Client: Which surface of the target does this antibody Fv cover?

Consultant: It is modelled over a patch of strands and neighboring loops, mixing aromatic, aliphatic and charged side chains, on a predicted bacterial DNA-binding protein of the MmcQ/YjbR family. All structures and effects on binding here are computed, not measured.

Client: The target sequence is: MDYKALEGLLLGKKGAVLEYPFGPDAAVFKVAGKMFALVAWQEEPLRITLKSDPGEADELRRIFSAIQPGYYMNKNHWNTVTLDGSVPQELLLTMIEASYRLVVKGLRKAEREALG

The starting antibody is: VH: EVQLLESGGGLVQPGGSLRLSCAASGFTVSSYTMSWVRQAPGKGLEWVSSISGGRGYTYYADSVKGRFTISRDNSKNTLYLQMNSLRAEDTAVYYCARAPPLSSKSPEDGAVWGQGTTVTVSS VL: QAVLTQPASLSASPGASASLTCTLRSGFKVGDFLIYWYQQKPGSPPQYLLRYYSDSDKQQGSGVPSRFSGSKDASANAGILLISGLQSEDEADYYCMIAVIAYRVFGGGTKLTVL

Modelled complex:
């Protein structure tokens, strides 16, 4: 999957916006001002950092060598996925949706309602 | 002993060019993310550029992108910053730094800094 | 909108404690980031002090006195550098930093004065 396809999938999430708060090579995808994905878009293979449930993140890292702890966020809640073809695309889409939903779940009620 | 030694600073006219060097010892430059960080007189630290360990991906601050080029010569264990189209706002002390680990589980200390080299861009 | 914000100055007496803050911009949570701290004395390069993610995931720099410690205040969305038992030699500029990919994002720095 190339970056433009990945960008389209991420921006397809309701209320998703793209920002570059750290610099032009780190694409940050937010919903209601909160980050749910970060992509190092100039890299080959691409890498995407996504929020995950701690137990689920740990299990995915045991199964897939391409899934590692968050590249710059050394914690249980973020995974960095290298898009080298070893992670099935359907799993990647599930991880993107899960990250988005975790962030939306953490929003204040007014913020969630504004998404509709 | 890990050491970084910058050189190549000096006085340059606006629009001019300068190449900074950073000779590393005690570690292999290509194994680490290496950075240039600058500090204008009386100002704070400003990240300028990095080159990643391994494959050597390059990253630049918006203020220098298109004008500066970071590179390394692994045979000389040396990091470089080629600075073109220099402006007065590029006046600063330029530090070479080995970037801190991205993981807290790394056995190594944080960033290692050189002593700096002064670049003055003035008519 | 700066990503990391530090107060420009702070003063404290010898023997007291100083608490230096590093506030993340709205839209980022401090709990998600590894916070690095540096000390810089006049005419010298910055020196690494410590890094802090959590109480179980932190590191003191080599030779850095144990009176320097890191923490986070989630309600303030801030990293904290605590310096206890202040000494005159602690008078310096202090910077916080986060790493994102190969980017290094610095706060504006706090000048600590020990009176």

I number each chain sequentially, marking antibody residues VH or VL and leaving target residues unmarked. What does VL V100T, in CDR-L3, do?

Consultant: The starting antibody cannot be placed reliably on the target, so the valine's partners are unknown. Predicted binding is reduced. The mutant's placement is also uncertain, leaving no contacts to explain why.

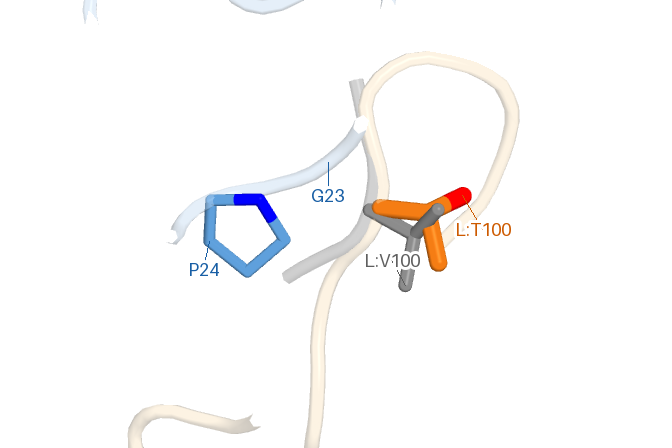
VL V100T near G23 and P24, with the old binder laid onto the new pose, the old side chain gray, the new one orange and target residues blue. These views use one predicted model apiece and draw its polar contacts as dashes; the text goes by what most predictions agree on, which may be fewer bonds.

Client: And VL F28I, in CDR-L1?

Consultant: This trades a ring with no assignable contacts for a branched aliphatic group. Predicted affinity falls. With the docking still unsettled, a preference for the ring is only a guess.

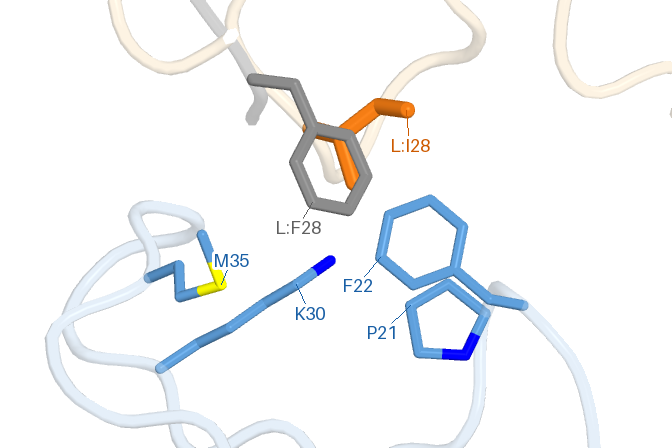
VL F28I with P21, F22, K30 and M35.

Client: What about VL D32Y, in the same loop?

Consultant: A small acid, its partners unknown, becomes a large aromatic. Predicted binding is reduced, and no dependable complex emerges to show why.

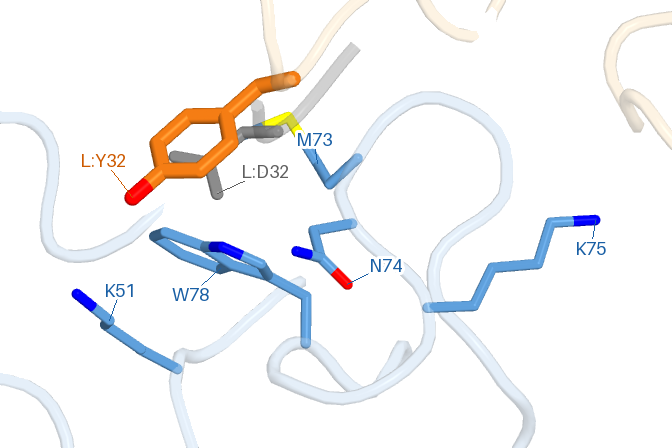
VL D32Y with K51, M73, N74, K75 and W78.

Client: How does VL V100R fare?

Consultant: The unplaced valine gives way to a long, positive side chain, and predicted affinity falls. The pose stays uncertain, but since threonine also loses, this position may prefer a nonpolar residue.

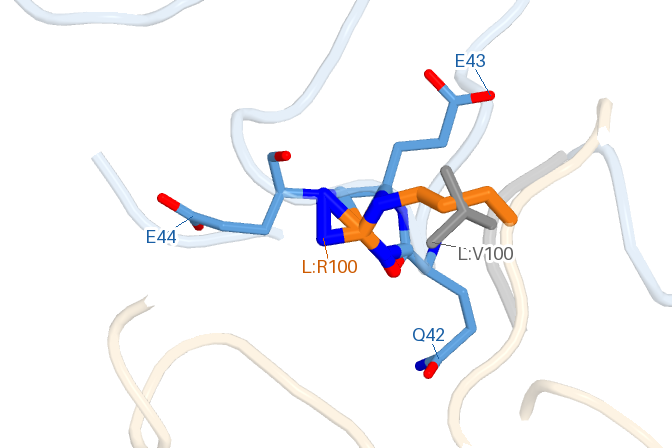
VL V100R near Q42, E43 and E44, with the old binder laid onto the new pose.

Client: And VL F28M?

Consultant: Flexible methionine replaces the phenylalanine, whose neighbors remain undefined. Predicted binding is reduced, again without a trustworthy pose. Taken with isoleucine, this suggests that hydrophobicity alone is not enough here.

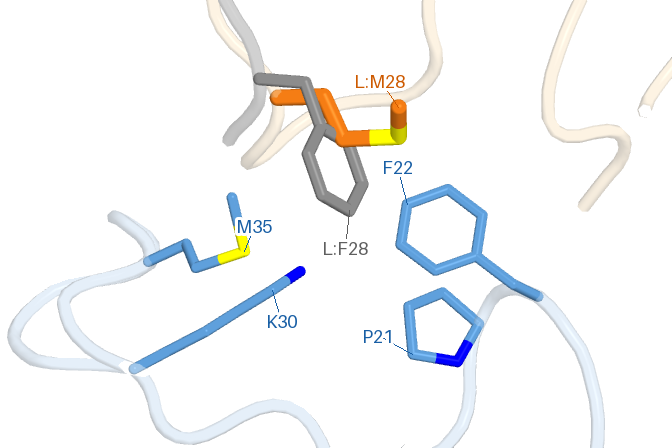
VL F28M with P21, F22, K30 and M35.

Client: What does VL Y53M, in CDR-L2, do?

Consultant: The tyrosine has no contacts that can be trusted. Predicted affinity rises sharply, and this mutant replaces the starting antibody as the current lead. The complex now has a well-defined pose, with the methionine against M73 and N74. A slimmer, flexible side chain probably fits where the rigid ring does not.

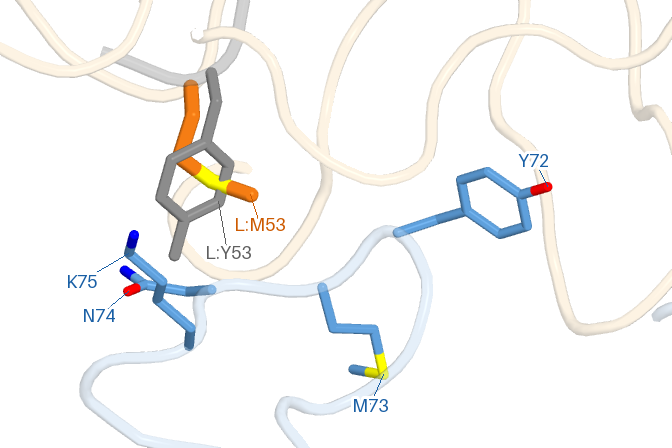
VL Y53M with Y72, M73, N74 and K75.

Client: What about VH L102W, in CDR-H3?

Consultant: The leucine rests against Y71 and Y72. Predicted binding is essentially unchanged, so leucine stays. Tryptophan keeps both partners and reaches R47, while VL F33 picks up F22, but the extra contact brings no clear benefit.

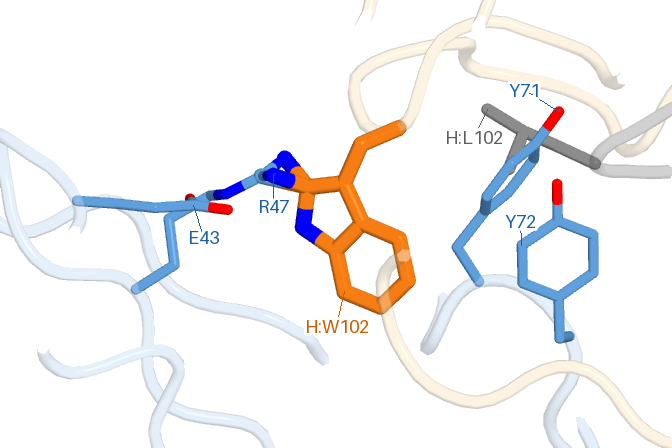
VH L102W near E43, R47, Y71 and Y72, with the old binder laid onto the new pose.

Client: And VL Y103A, in CDR-L3?

Consultant: The tyrosine lies along F22, G23, D25 and A26 and hydrogen bonds to the D25 backbone. Predicted binding is improved, and the change joins VL Y53M in the current lead. Alanine only grazes F22, but the VH Y60 backbone now hydrogen bonds to D25, VL V3 meets P21, and VL F33 meets F22. Removing bulk may let this target loop settle against the rest of the antibody.

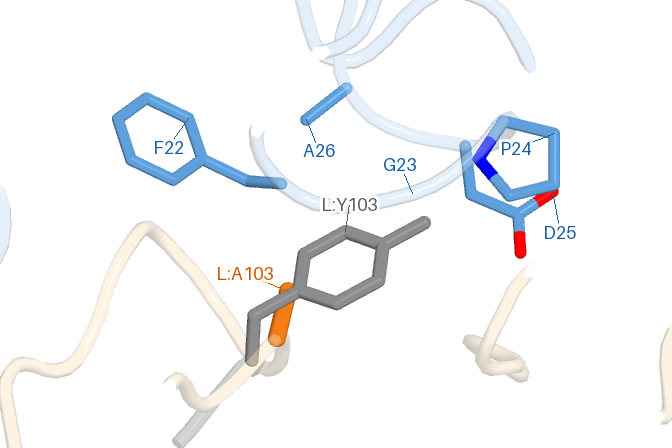
VL Y103A with F22, G23, P24, D25 and A26.

Client: How does nearby VL V105Y fare?

Consultant: The valine sits against F22. Predicted affinity falls steeply. Tyrosine keeps that contact and hydrogen bonds to the F22 backbone, and VL I101 gains A26. However, VH Y60 loses D25, VL V3 loses P21 and VL V100 loses L38, suggesting that the ring wedges the surfaces apart.

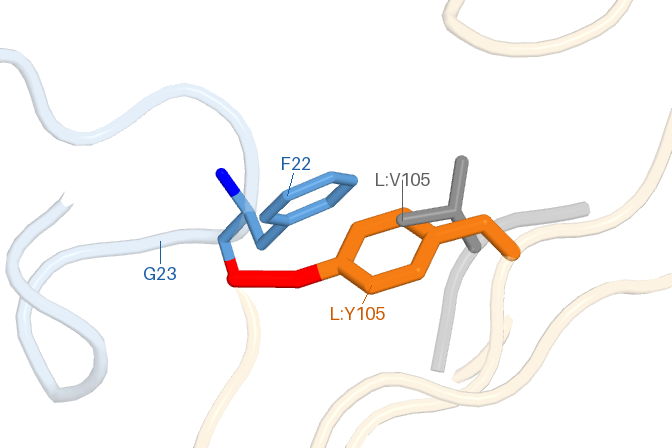
VL V105Y with F22 and G23.

Client: What does VL F28Y do?

Consultant: In the current lead, the phenylalanine nestles among P21, F22, K30 and M35. Predicted binding is greatly reduced. Tyrosine keeps those neighbors and adds a hydrogen bond to E19, and VL R25 no longer sits near the like-charged K30, so the contacts do not explain the loss. Partly burying a hydroxyl may be costly.

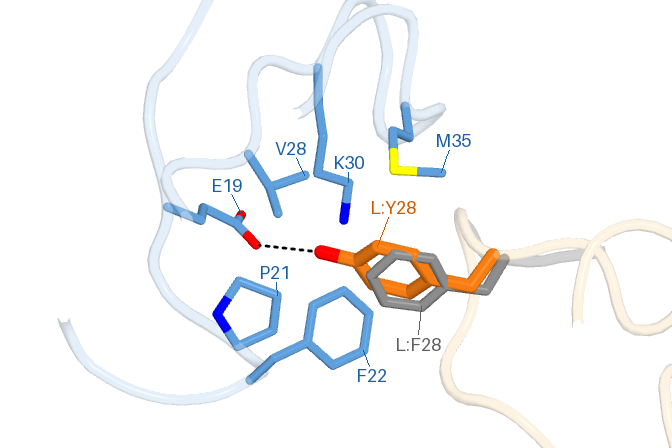
VL F28Y with E19, P21, F22, V28, K30 and M35.

Client: And VL I101T, in CDR-L3?

Consultant: The isoleucine touches L38, A40 and Y71. There is a large fall in predicted affinity, and the mutant no longer docks reliably. Threonine is probably too small and polar for this hydrophobic patch.

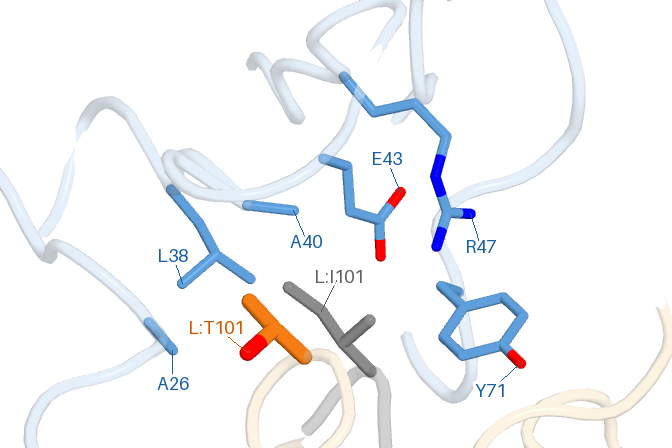
VL I101T, laid onto the earlier design's pose, with A26, L38, A40, E43, R47 and Y71.

Client: What about VH T33L, in CDR-H1?

Consultant: The threonine just brushes Y71. Predicted binding is greatly reduced, and the pose becomes uncertain. So light a contact explains little; leucine may crowd the site or disturb neighboring antibody loops.

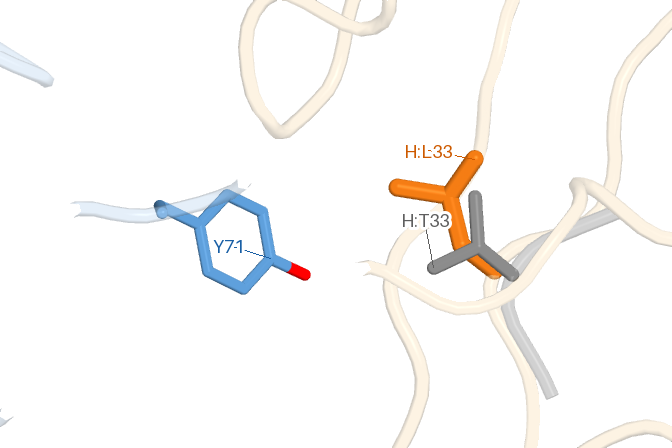
VH T33L, laid onto the earlier design's pose, with Y71.

Client: How does VL F33T, in CDR-L1, fare?

Consultant: The phenylalanine leans on F22 and M73. Predicted affinity falls a long way, and no clear placement remains. Threonine likely cannot span those two nonpolar side chains.

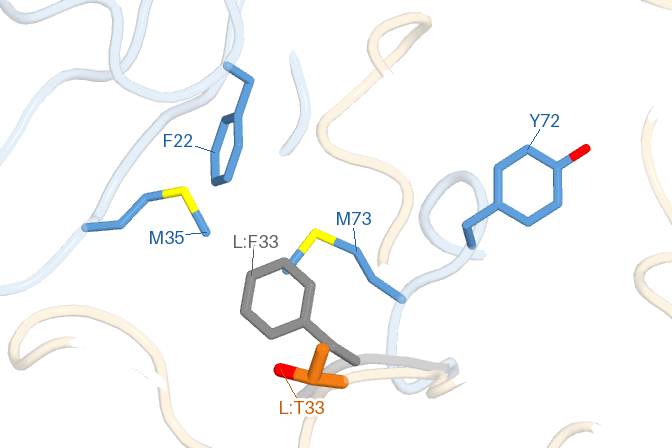
VL F33T, laid onto the earlier design's pose, with F22, M35, Y72 and M73.

Client: And VL D32Q?

Consultant: The aspartate pairs backbone to backbone with N74, and both hydrogen bonds to W78 and rests against it. Predicted binding is reduced. Glutamine keeps the hydrogen bonds but loses the packing with W78. Elsewhere, VH L102 loses Y72, VL I101 gains A26, and VL K29 moves away from K51. The longer side chain may shift the fit.

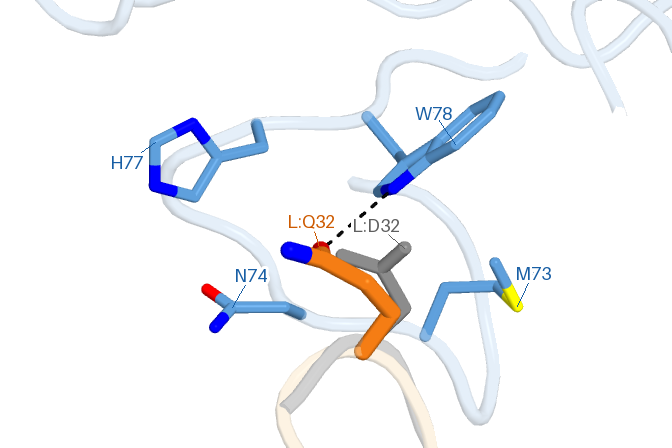
VL D32Q with M73, N74, H77 and W78.

Client: What about VL D32K?

Consultant: This reverses the charge of the same partner of N74 and W78. Predicted affinity falls heavily, and the docking becomes unreliable. With tyrosine and glutamine also losing, a short acid seems to suit this spot, perhaps partly because K51 is nearby.

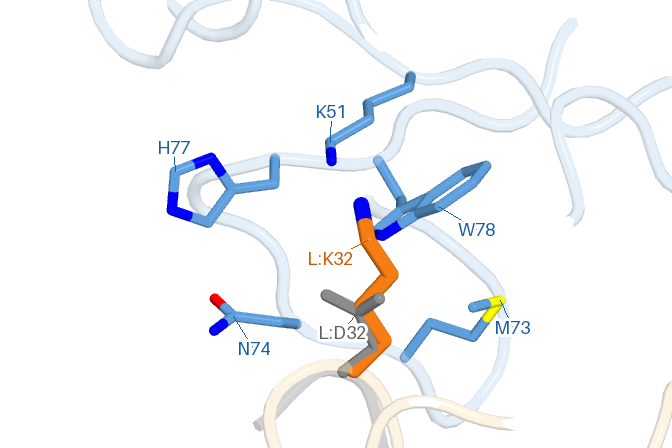
VL D32K, laid onto the earlier design's pose, with K51, M73, N74, H77 and W78.

Client: What does VL Y36W, in CDR-L1, do?

Consultant: The tyrosine lies against Y72. Predicted binding is about unchanged, and the current lead stands. Tryptophan also meets Y72, though VL F33 loses F22. Either ring apparently serves.

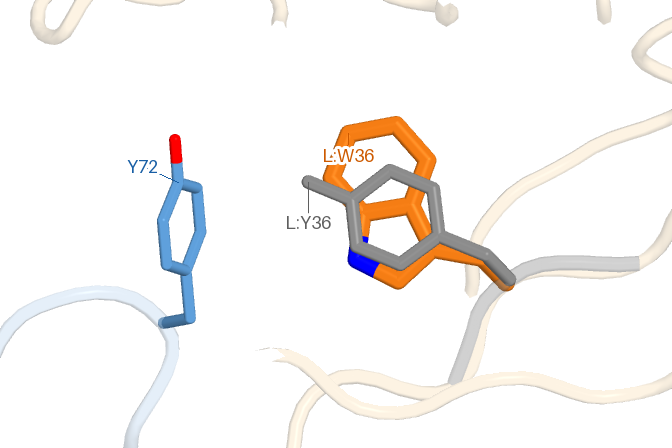
VL Y36W with Y72.

Client: And VL K29E, in that loop too?

Consultant: The lysine sits close to K51, another positive charge. Predicted affinity rises, and this mutant becomes the current lead. Glutamate makes only glancing contact with K34, so the gain probably comes from relieving repulsion, with no salt bridge apparent.

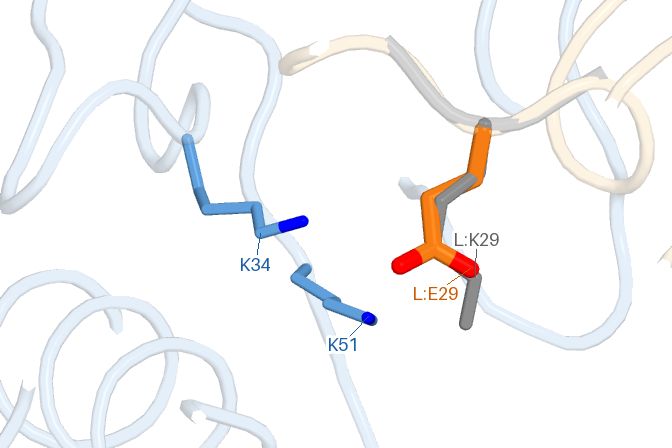
VL K29E with K34 and K51.

Client: Which design ranks highest overall?

Consultant: The one carrying VL Y53M, VL Y103A and VL K29E. Its predicted binding is greatly improved over the start, and its interface is modelled with confidence. Its sequence is: VH: EVQLLESGGGLVQPGGSLRLSCAASGFTVSSYTMSWVRQAPGKGLEWVSSISGGRGYTYYADSVKGRFTISRDNSKNTLYLQMNSLRAEDTAVYYCARAPPLSSKSPEDGAVWGQGTTVTVSS VL: QAVLTQPASLSASPGASASLTCTLRSGFEVGDFLIYWYQQKPGSPPQYLLRYMSDSDKQQGSGVPSRFSGSKDASANAGILLISGLQSEDEADYYCMIAVIAARVFGGGTKLTVL

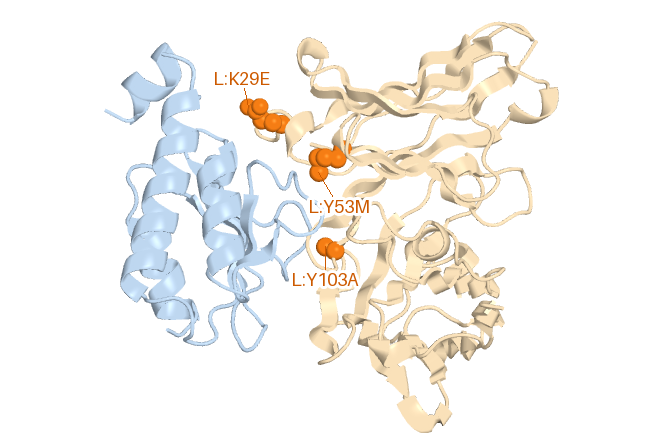
The whole final complex, with the target pale blue, the binder pale orange and side chains that differ from the start as orange spheres.

Client: So what does this target want from a binder?

Consultant: The predictions favor a close nonpolar fit, carried mostly by VL. That means phenylalanine at VL 28 against P21, F22 and M35, phenylalanine at VL 33 and methionine at VL 53 against M73, and aliphatic VL V100 and VL I101 over L38. Around Y72, VL Y36 and VH L102 each tolerate tryptophan without clear gain.

Polar contacts surround this core. Aspartate is favored at VL 32 beside W78, and glutamate over lysine at VL 29. The model also shows CDR-L1 backbone bonds to Y72 and N74, VH Y57 and VH Y59 at E43, and a salt bridge from VH K65 to D25, though no mutant tests those VH positions.

The predictions favor keeping VL 103, VL 105 and VH 33 small, and avoiding positive charge at VL 29 and VL 32. They also weigh against polar groups in the nonpolar core, even a hydroxyl that makes a new hydrogen bond.